# Interface mutations in a minibinder against reactive intermediate/imine deaminase

The target was reactive intermediate/imine deaminase.

Target sequence: MGREVVRTSGAPQAVGPYSQGVKAGGWLFLSGQIPLHPGTGELVGDSIEEQTERVLENVKALLAAAGMSLEDVVQCTVYMTDLSEFGSMNQVYARYFPQDPPARVTVGVASLPKGAKIEISLVAFHS

Starting binder sequence: SPKFALLGMAEDILEKIEKGGEPSFIRRMIRVLIKNIRSDRPRFEKEDTELSKEILKVADKIIDKFEKGGLTDLSEELMKLIEKLKELLKQ

The two are predicted to dock like this:
Amino acid sequence: MGREVVRTSGAPQAVGPYSQGVKAGGWLFLSGQIPLHPGTGELVGDSIEEQTERVLENVKALLAAAGMSLEDVVQCTVYMTDLSEFGSMNQVYARYFPQDPPARVTVGVASLPKGAKIEISLVAFHS
Amino acid sequence: SPKFALLGMAEDILEKIEKGGEPSFIRRMIRVLIKNIRSDRPRFEKEDTELSKEILKVADKIIDKFEKGGLTDLSEELMKLIEKLKELLKQ
């Protein structure tokens, strides 16, 4: 079973020893996405709402590079530095997954790279 | 912004076409691009600028040509979309 590295200029470039995504046997595994601007690599947005939107737009670009869309996502892991913002994050997140959303876990963490408020990693499948 | 994701999608598709990628996979990538264009259309319409209108016209031409079945006919329109999205992102 071969594996294929997935990359796109539509999402932030990898800045370390990881791939933006890896595809194997119809499965796609994305690296954790934080709310960086795809071109500059700088953090975008001051609010949890702005940052959640940026993350999910980065996710959309990576899914598309693999020939997939948000409907193909089966599992999301959401990391937040402040769970009191969960409701606000959820309002934005729901716009991207309006029907039959993926399995999800959301956890609080001490910190995220570059001072991000949110990071999302996910798994998708398309045969 | 959603415009950056669309730019990357269009660039990835054009590269696959130019490198002789598998037609069925290229068609799947184009269907995903179209889905994202349709999802983002209200944002472009709300901006209501001449450039946003031009982007939507090119997008509509891509959709029409794709539904008529030609992949090779799409390279020119994809290049136009890329150029206009790059112009928009400079603002």

All structures and effects described here are unverified predictions from a structural model, not measurements.

## Contacts along binder helices 1 and 2

When F25T+R43Y was introduced into the starting binder, which served as the initial reference, predicted binding weakened greatly. On binder helix 2, F25 had rested against target A66 and G67, and R43 had formed a salt bridge with target E53 while lying near target R95. The candidate could not be placed reliably on the target. Threonine may have been too small to replace the aromatic ring, but the two effects could not be separated.

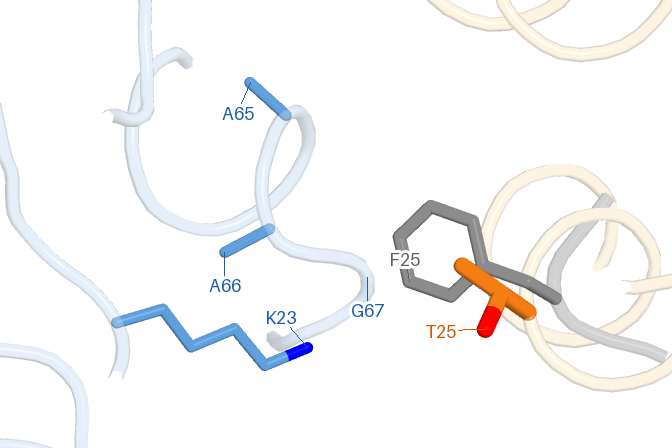
Binder mutation F25T beside target K23, A65, A66 and G67, with the old side chain in gray, the new one in orange and target residues in blue. Only one of the repeated predictions is pictured each time, with dashes for its possible hydrogen bonds; some don't hold up in repeat predictions, and the text doesn't count them.

The complex with the binder bearing A5L+R43L was predicted to be looser than with the reference. On helix 1, binder A5 had only grazed target G10, E57 and A61, whereas leucine packed against target K60 and A61. Binder L43 made no lasting contact. Elsewhere, binder K16 gained a salt bridge with target E4, but binder S1 lost its backbone hydrogen bond with target R54, and binder M9 and D40 both lost hold of target K60. The larger residue at position 5 may have disturbed its neighbours.

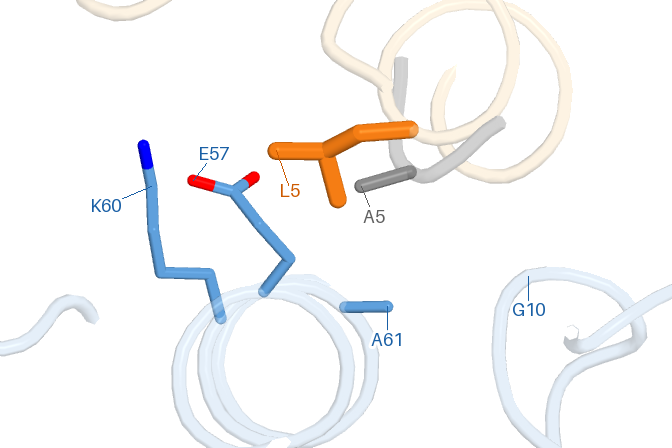
Binder mutation A5L with target G10, E57, K60 and A61.

The F4G+D40L substitutions reduced predicted affinity for the target. Binder F4 had covered the target loop at H37, P38 and G39, and binder D40 had paired with target K60. No dependable binding geometry emerged for the candidate. Glycine offers no side chain for packing and leucine no charge for pairing, so either mutation could have contributed.

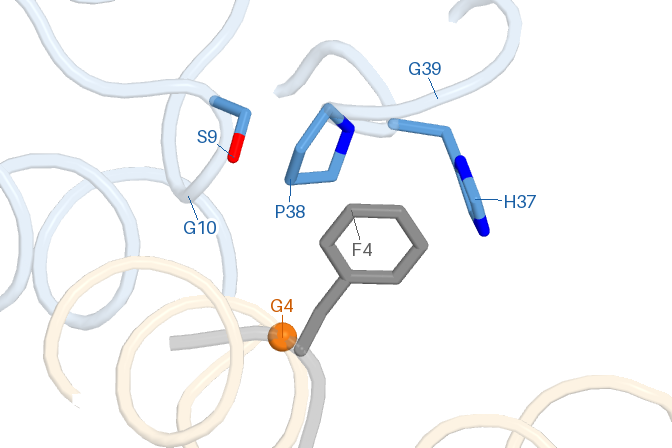
Binder mutation F4G, overlaid on the reference pose, near target H37, P38 and G39.

With D12L+K35N in the binder, modelled binding became much weaker. In the reference, binder D12 hydrogen-bonded to target T8, and binder K35 formed a salt bridge with target E71. The candidate's position on the target was uncertain. Leucine cannot make that hydrogen bond, and asparagine is short and neutral, so each helix probably lost a polar contact.

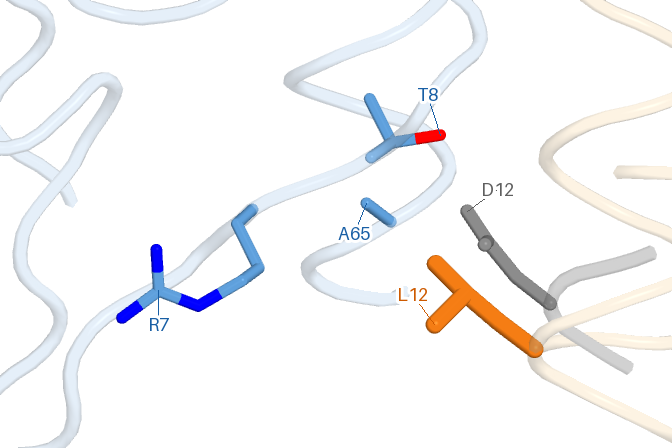
Binder mutation D12L with target R7, T8 and A65.

The complex formed by the R28N candidate was computed to be far looser than the reference complex. Binder R28 had lain against target G67 and H126, hydrogen-bonding to both (to G67 through its backbone), despite the nearby positive charge of target K23. This mutation alone left the binder without a reliable placement. Asparagine presumably lacked the reach to span the two target loops.

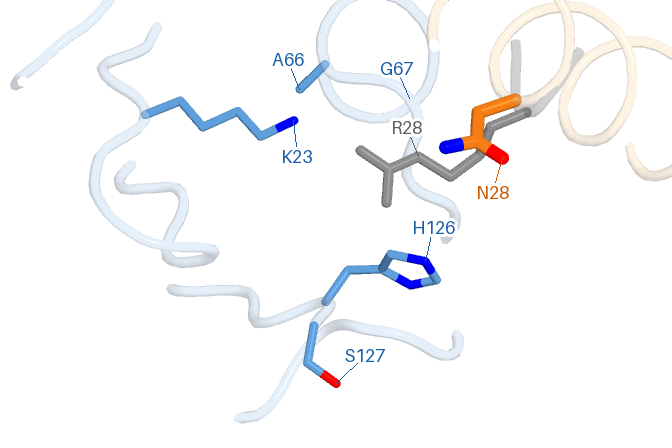
Binder mutation R28N with target K23, G67 and H126.

The F25Y+R28S substitutions sharply reduced predicted affinity. Binder F25 and R28, about one helical turn apart, had together covered target A66, G67 and H126, and no trustworthy contacts could be assigned to their replacements. Given the result for R28N, shortening the arginine may have been sufficient, which left the effect of the tyrosine hydroxyl unknown.

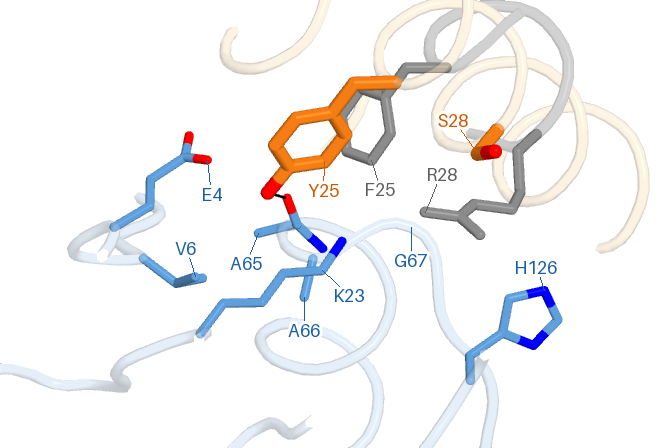
Binder mutations F25Y+R28S with target K23, A66, G67 and H126.

## Around the target helix bearing K60 and A64

When D40K was introduced, binding was predicted to weaken greatly. Binder D40 had formed a salt bridge with target K60 while sitting close to the like-charged target E57. Lysine could in principle have paired with that glutamate, but the model found no convincing arrangement. This suggested that complementing target K60 mattered more here than relieving repulsion from target E57.

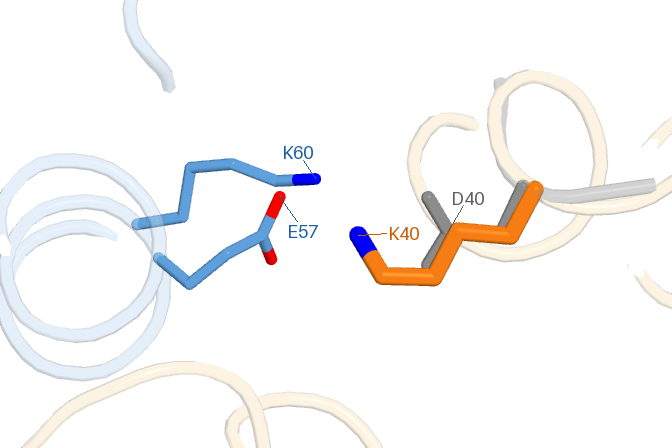
Binder mutation D40K, overlaid on the reference pose, with target E57 and K60.

The complex with the M9Y+D12Y candidate was expected to be much looser than with the reference. Binder M9 had packed against target K60 and A64, and binder D12 had hydrogen-bonded to target T8. The candidate had no well-defined binding mode. Two bulky rings on successive turns of helix 1 may have prevented a close approach, although neither was tested alone.

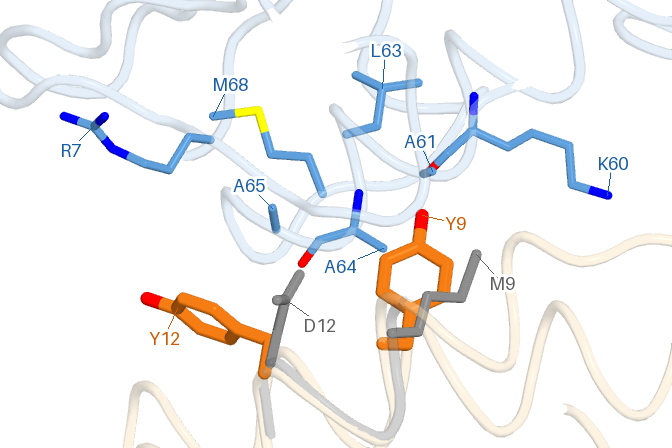
Binder mutations M9Y+D12Y, overlaid on the reference pose, with target R7, K60, A64 and A65.

The A5Y substitution greatly reduced modelled affinity. Binder A5 had been only marginally in contact with target G10, E57 and A61, yet with tyrosine there the binder could not be positioned reliably. Together with the A5L+R43L result, this suggested limited room at position 5. A residue that makes little contact may still be useful because it is small.

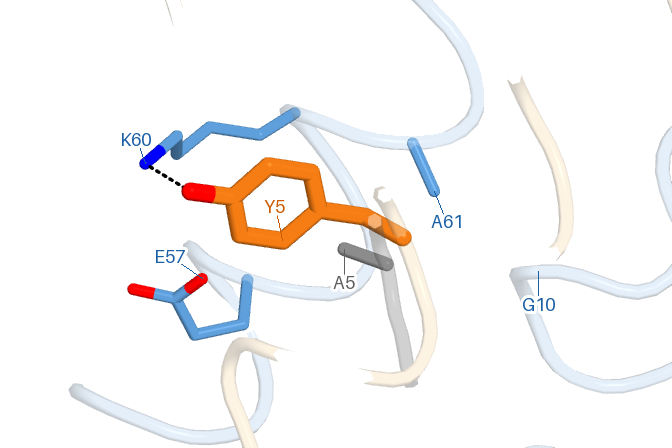
Binder mutation A5Y with target G10, E57, K60 and A61.

Introducing D12A+M29H weakened predicted binding by a large margin. Alanine removed the binder carboxylate that had hydrogen-bonded to target T8. Histidine put a polar ring where binder M29 had lightly brushed target A64, A65 and G67, a patch with no polar side chains. Either change could have been unfavorable, and the modelled complex was too uncertain to distinguish them.

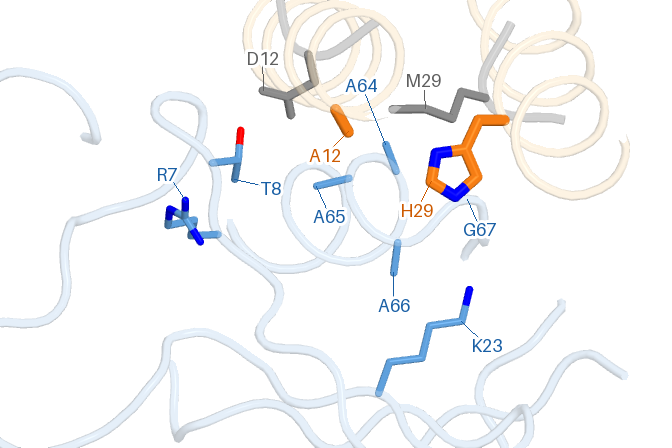
Binder mutations D12A+M29H with target T8, A64, A65 and G67.

## The binder's N-terminus and helix 1

The complex formed by the F4M candidate was predicted to be about as tight as the reference complex, and the mutation was not kept. Binder F4 had contacted target H37, P38 and G39, and methionine retained the first two. A flexible nonpolar chain apparently served this loop about as well as an aromatic ring.

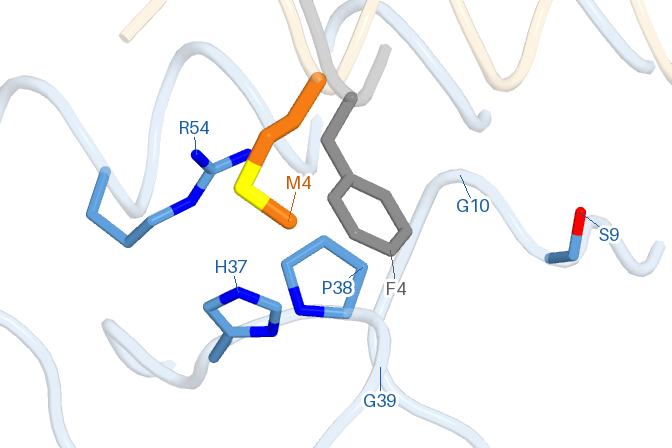
Binder mutation F4M with target H37, P38, G39 and R54.

The M9R substitution strongly reduced predicted affinity. Binder M9 had supplied a neutral, nonpolar surface against target K60 and A64, whereas the arginine candidate had no credible placement. A positive group beside the target lysine, in a spot suited to hydrophobic packing, probably incurred both repulsion and the cost of shedding water.

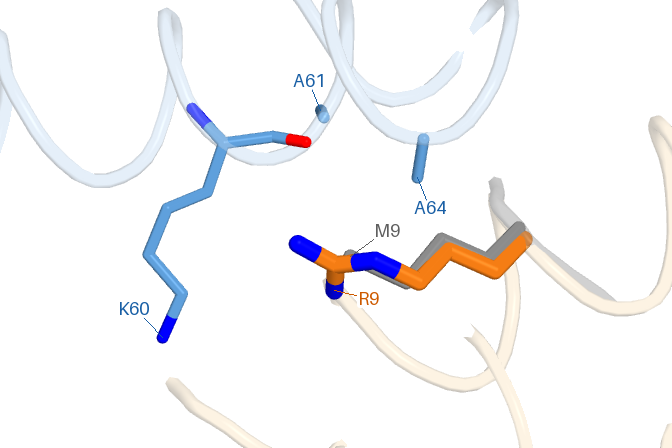
Binder mutation M9R with target K60, A61 and A64.

When F4P was introduced, predicted binding improved greatly, and this candidate became the reference. Proline kept the packing against target H37 and P38 but not G39. Binder S1 gained a backbone hydrogen bond with target E53, alongside the one with target R54. Methionine had contacted the same loop residues without benefit, so those contacts did not explain the gain. Proline is well tolerated at the start of a helix and may have helped position the binder's N-terminus.

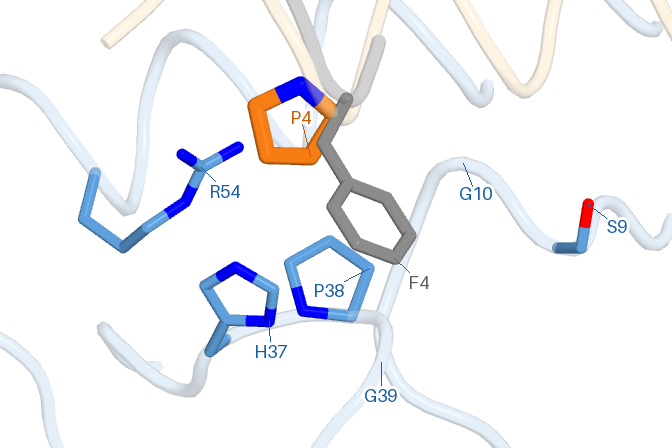
Binder mutation F4P with target H37, P38, G39 and R54.

The complex with the binder bearing S1A+D12V was computed to be far looser than with the new reference. Binder S1 had made backbone hydrogen bonds with target E53 and R54, and binder D12 had both packed against and hydrogen-bonded to target T8. The candidate's contacts could not be established. Backbone bonds need not depend on the side chain, whereas valine cannot hydrogen-bond as aspartate does and suits helices poorly. D12V was therefore a plausible, though unisolated, cause.

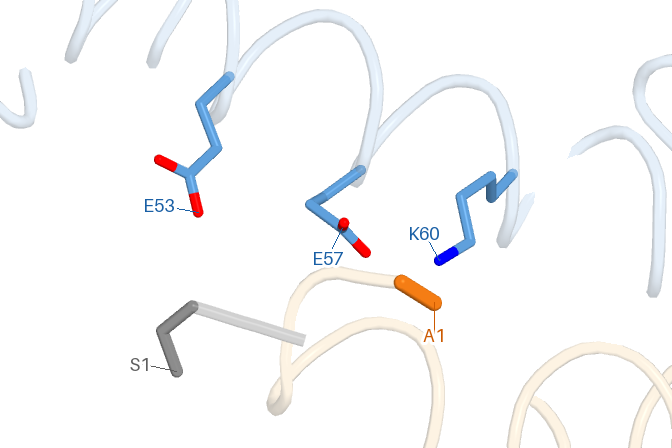
Binder mutation S1A, overlaid on the reference pose, with target E53, E57 and K60.

The P4L+K80E substitutions enhanced predicted affinity, and both were carried into the reference. Like proline, leucine packed against target H37 and P38, consistent with a site that accepts aliphatic side chains. Binder position 80, on helix 4, had no stable target contact before or after. Binder K35 gained packing against target E71 but lost a hydrogen bond to target S69, binder S1 lost its bond with target R54, and binder R43 came near the like-charged target K60. These mixed changes neither explained the gain clearly nor assigned it to one mutation.

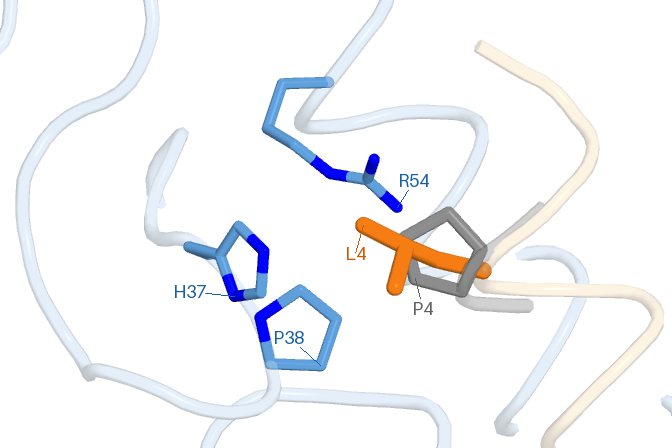
Binder mutation P4L with target H37, P38 and R54.

## Binder helix 2 and positions on neighbouring helices

With R43N+K61E added, modelled binding improved, and the candidate became the reference. Binder R43 had formed salt bridges with target E53 and E57 while lying close to target K60, and asparagine made no persistent contact. Binder position 61, on helix 3, had no regular contact in either form. The salt bridges were thus dispensable in this combination. Relief of repulsion from target K60, or the binder's more negative overall charge, may have helped, but the mutations were not tested separately.

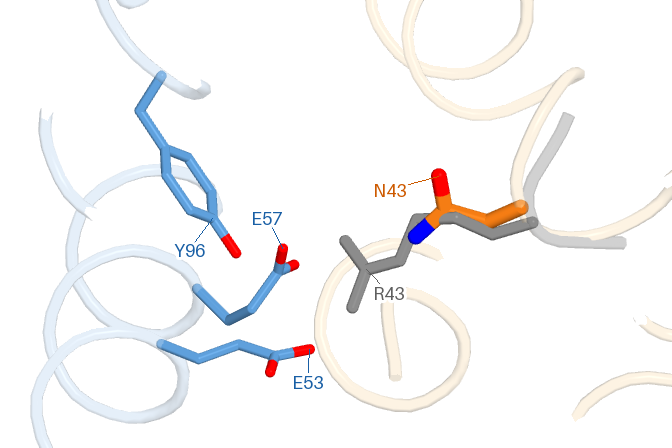
Binder mutation R43N with target E53, E57 and Y96.

The complex formed by the R28H+N36G candidate was predicted to be much looser than the reference complex. Binder R28 had still packed against target G67 and H126 and hydrogen-bonded to the latter, whereas binder N36 by then only skimmed target K60. As with the other shorter replacements for R28, no reliable geometry was obtained. Lost reach was a likely factor, and glycine may also have destabilized helix 2.

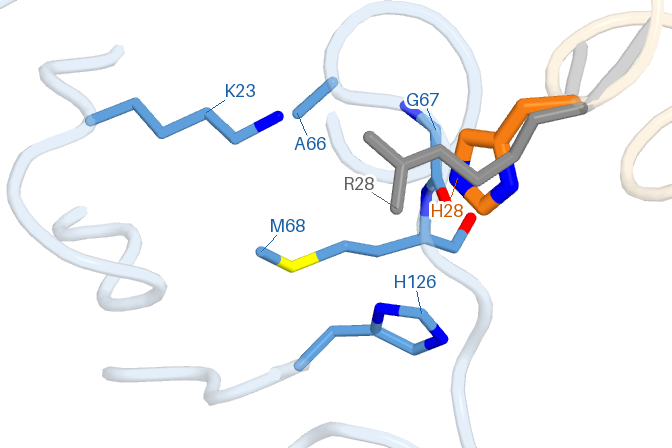
Binder mutation R28H, overlaid on the reference pose, with target K23, G67 and H126.

The F25Q substitution greatly reduced computed affinity. Binder F25 had lain on target A66 and G67, and with glutamine the binding mode became uncertain. Alanine and glycine leave a shallow surface with accessible backbone, which a broad hydrophobic ring probably covered better than a flexible polar chain could. This candidate showed that position 25 was sensitive in its own right.

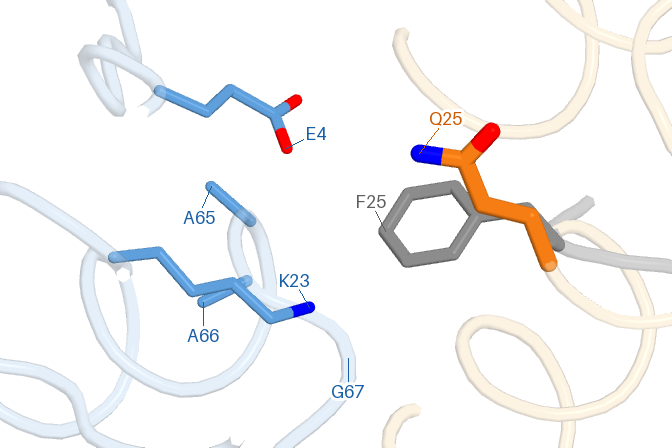
Binder mutation F25Q, overlaid on the reference pose, with target K23, A65, A66 and G67.

When D12V+F25I was introduced, predicted binding weakened severely. The mutations replaced the binder side chains that had engaged target T8 and target A66 and G67, respectively, and the candidate could not be placed with any certainty. Isoleucine preserved hydrophobicity without the flat ring, but its effect could not be separated from the loss of the aspartate.

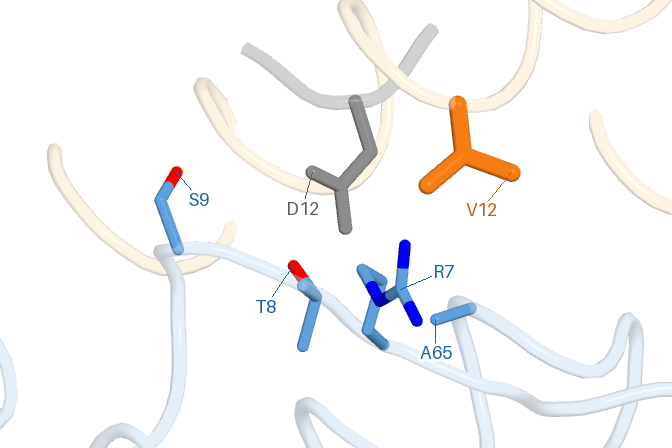
Binder mutation D12V with target R7, T8, S9 and A65.

## The interface as a whole

The best design carried F4L+R43N+K61E+K80E, with position 4 having passed through proline. It was predicted to bind far better than the starting binder, and its interface was modelled with confidence.

Final binder sequence: SPKLALLGMAEDILEKIEKGGEPSFIRRMIRVLIKNIRSDRPNFEKEDTELSKEILKVADEIIDKFEKGGLTDLSEELMELIEKLKELLKQ

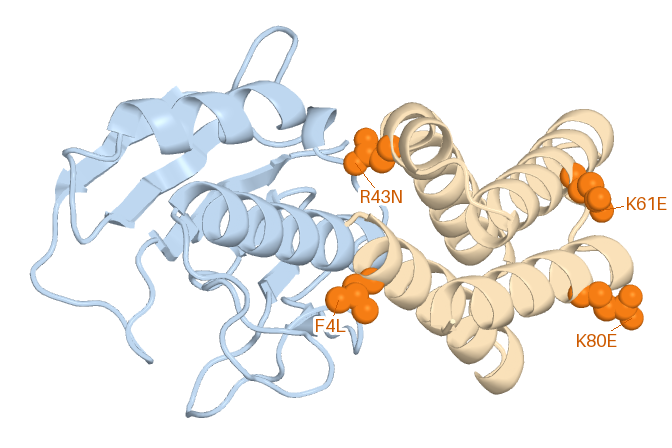
The whole final complex, with the target in pale blue, the binder in pale orange and the side chains of F4L+R43N+K61E+K80E as orange spheres.

The predictions favored a binder that covered the small residues from target A64 to G67 and complemented the charges around them. Single mutations supported keeping four binder residues: aromatic F25 on target A66 and G67, the long R28 reaching target G67 and H126, nonpolar M9 against target K60 and A64, and acidic D40 paired with target K60. They also favored a small residue at binder position 5, where alanine packed against target E57 in the best design.

The evidence was less direct for binder D12, hydrogen-bonded to target T8, and binder K35, paired with target E71. Every candidate that changed them fared much worse, but each carried two mutations. Binder V32 packed against target A64, G67 and M68 and was never varied.

At binder position 4, facing target H37 and P38, the predictions favored proline over phenylalanine, and leucine accompanied by K80E over proline. They also favored neutral asparagine at position 43 when combined with K61E. They disfavored positive charge at binder positions 9 and 40, bulk at position 5, a shorter side chain at position 28, and a polar replacement for the ring at position 25.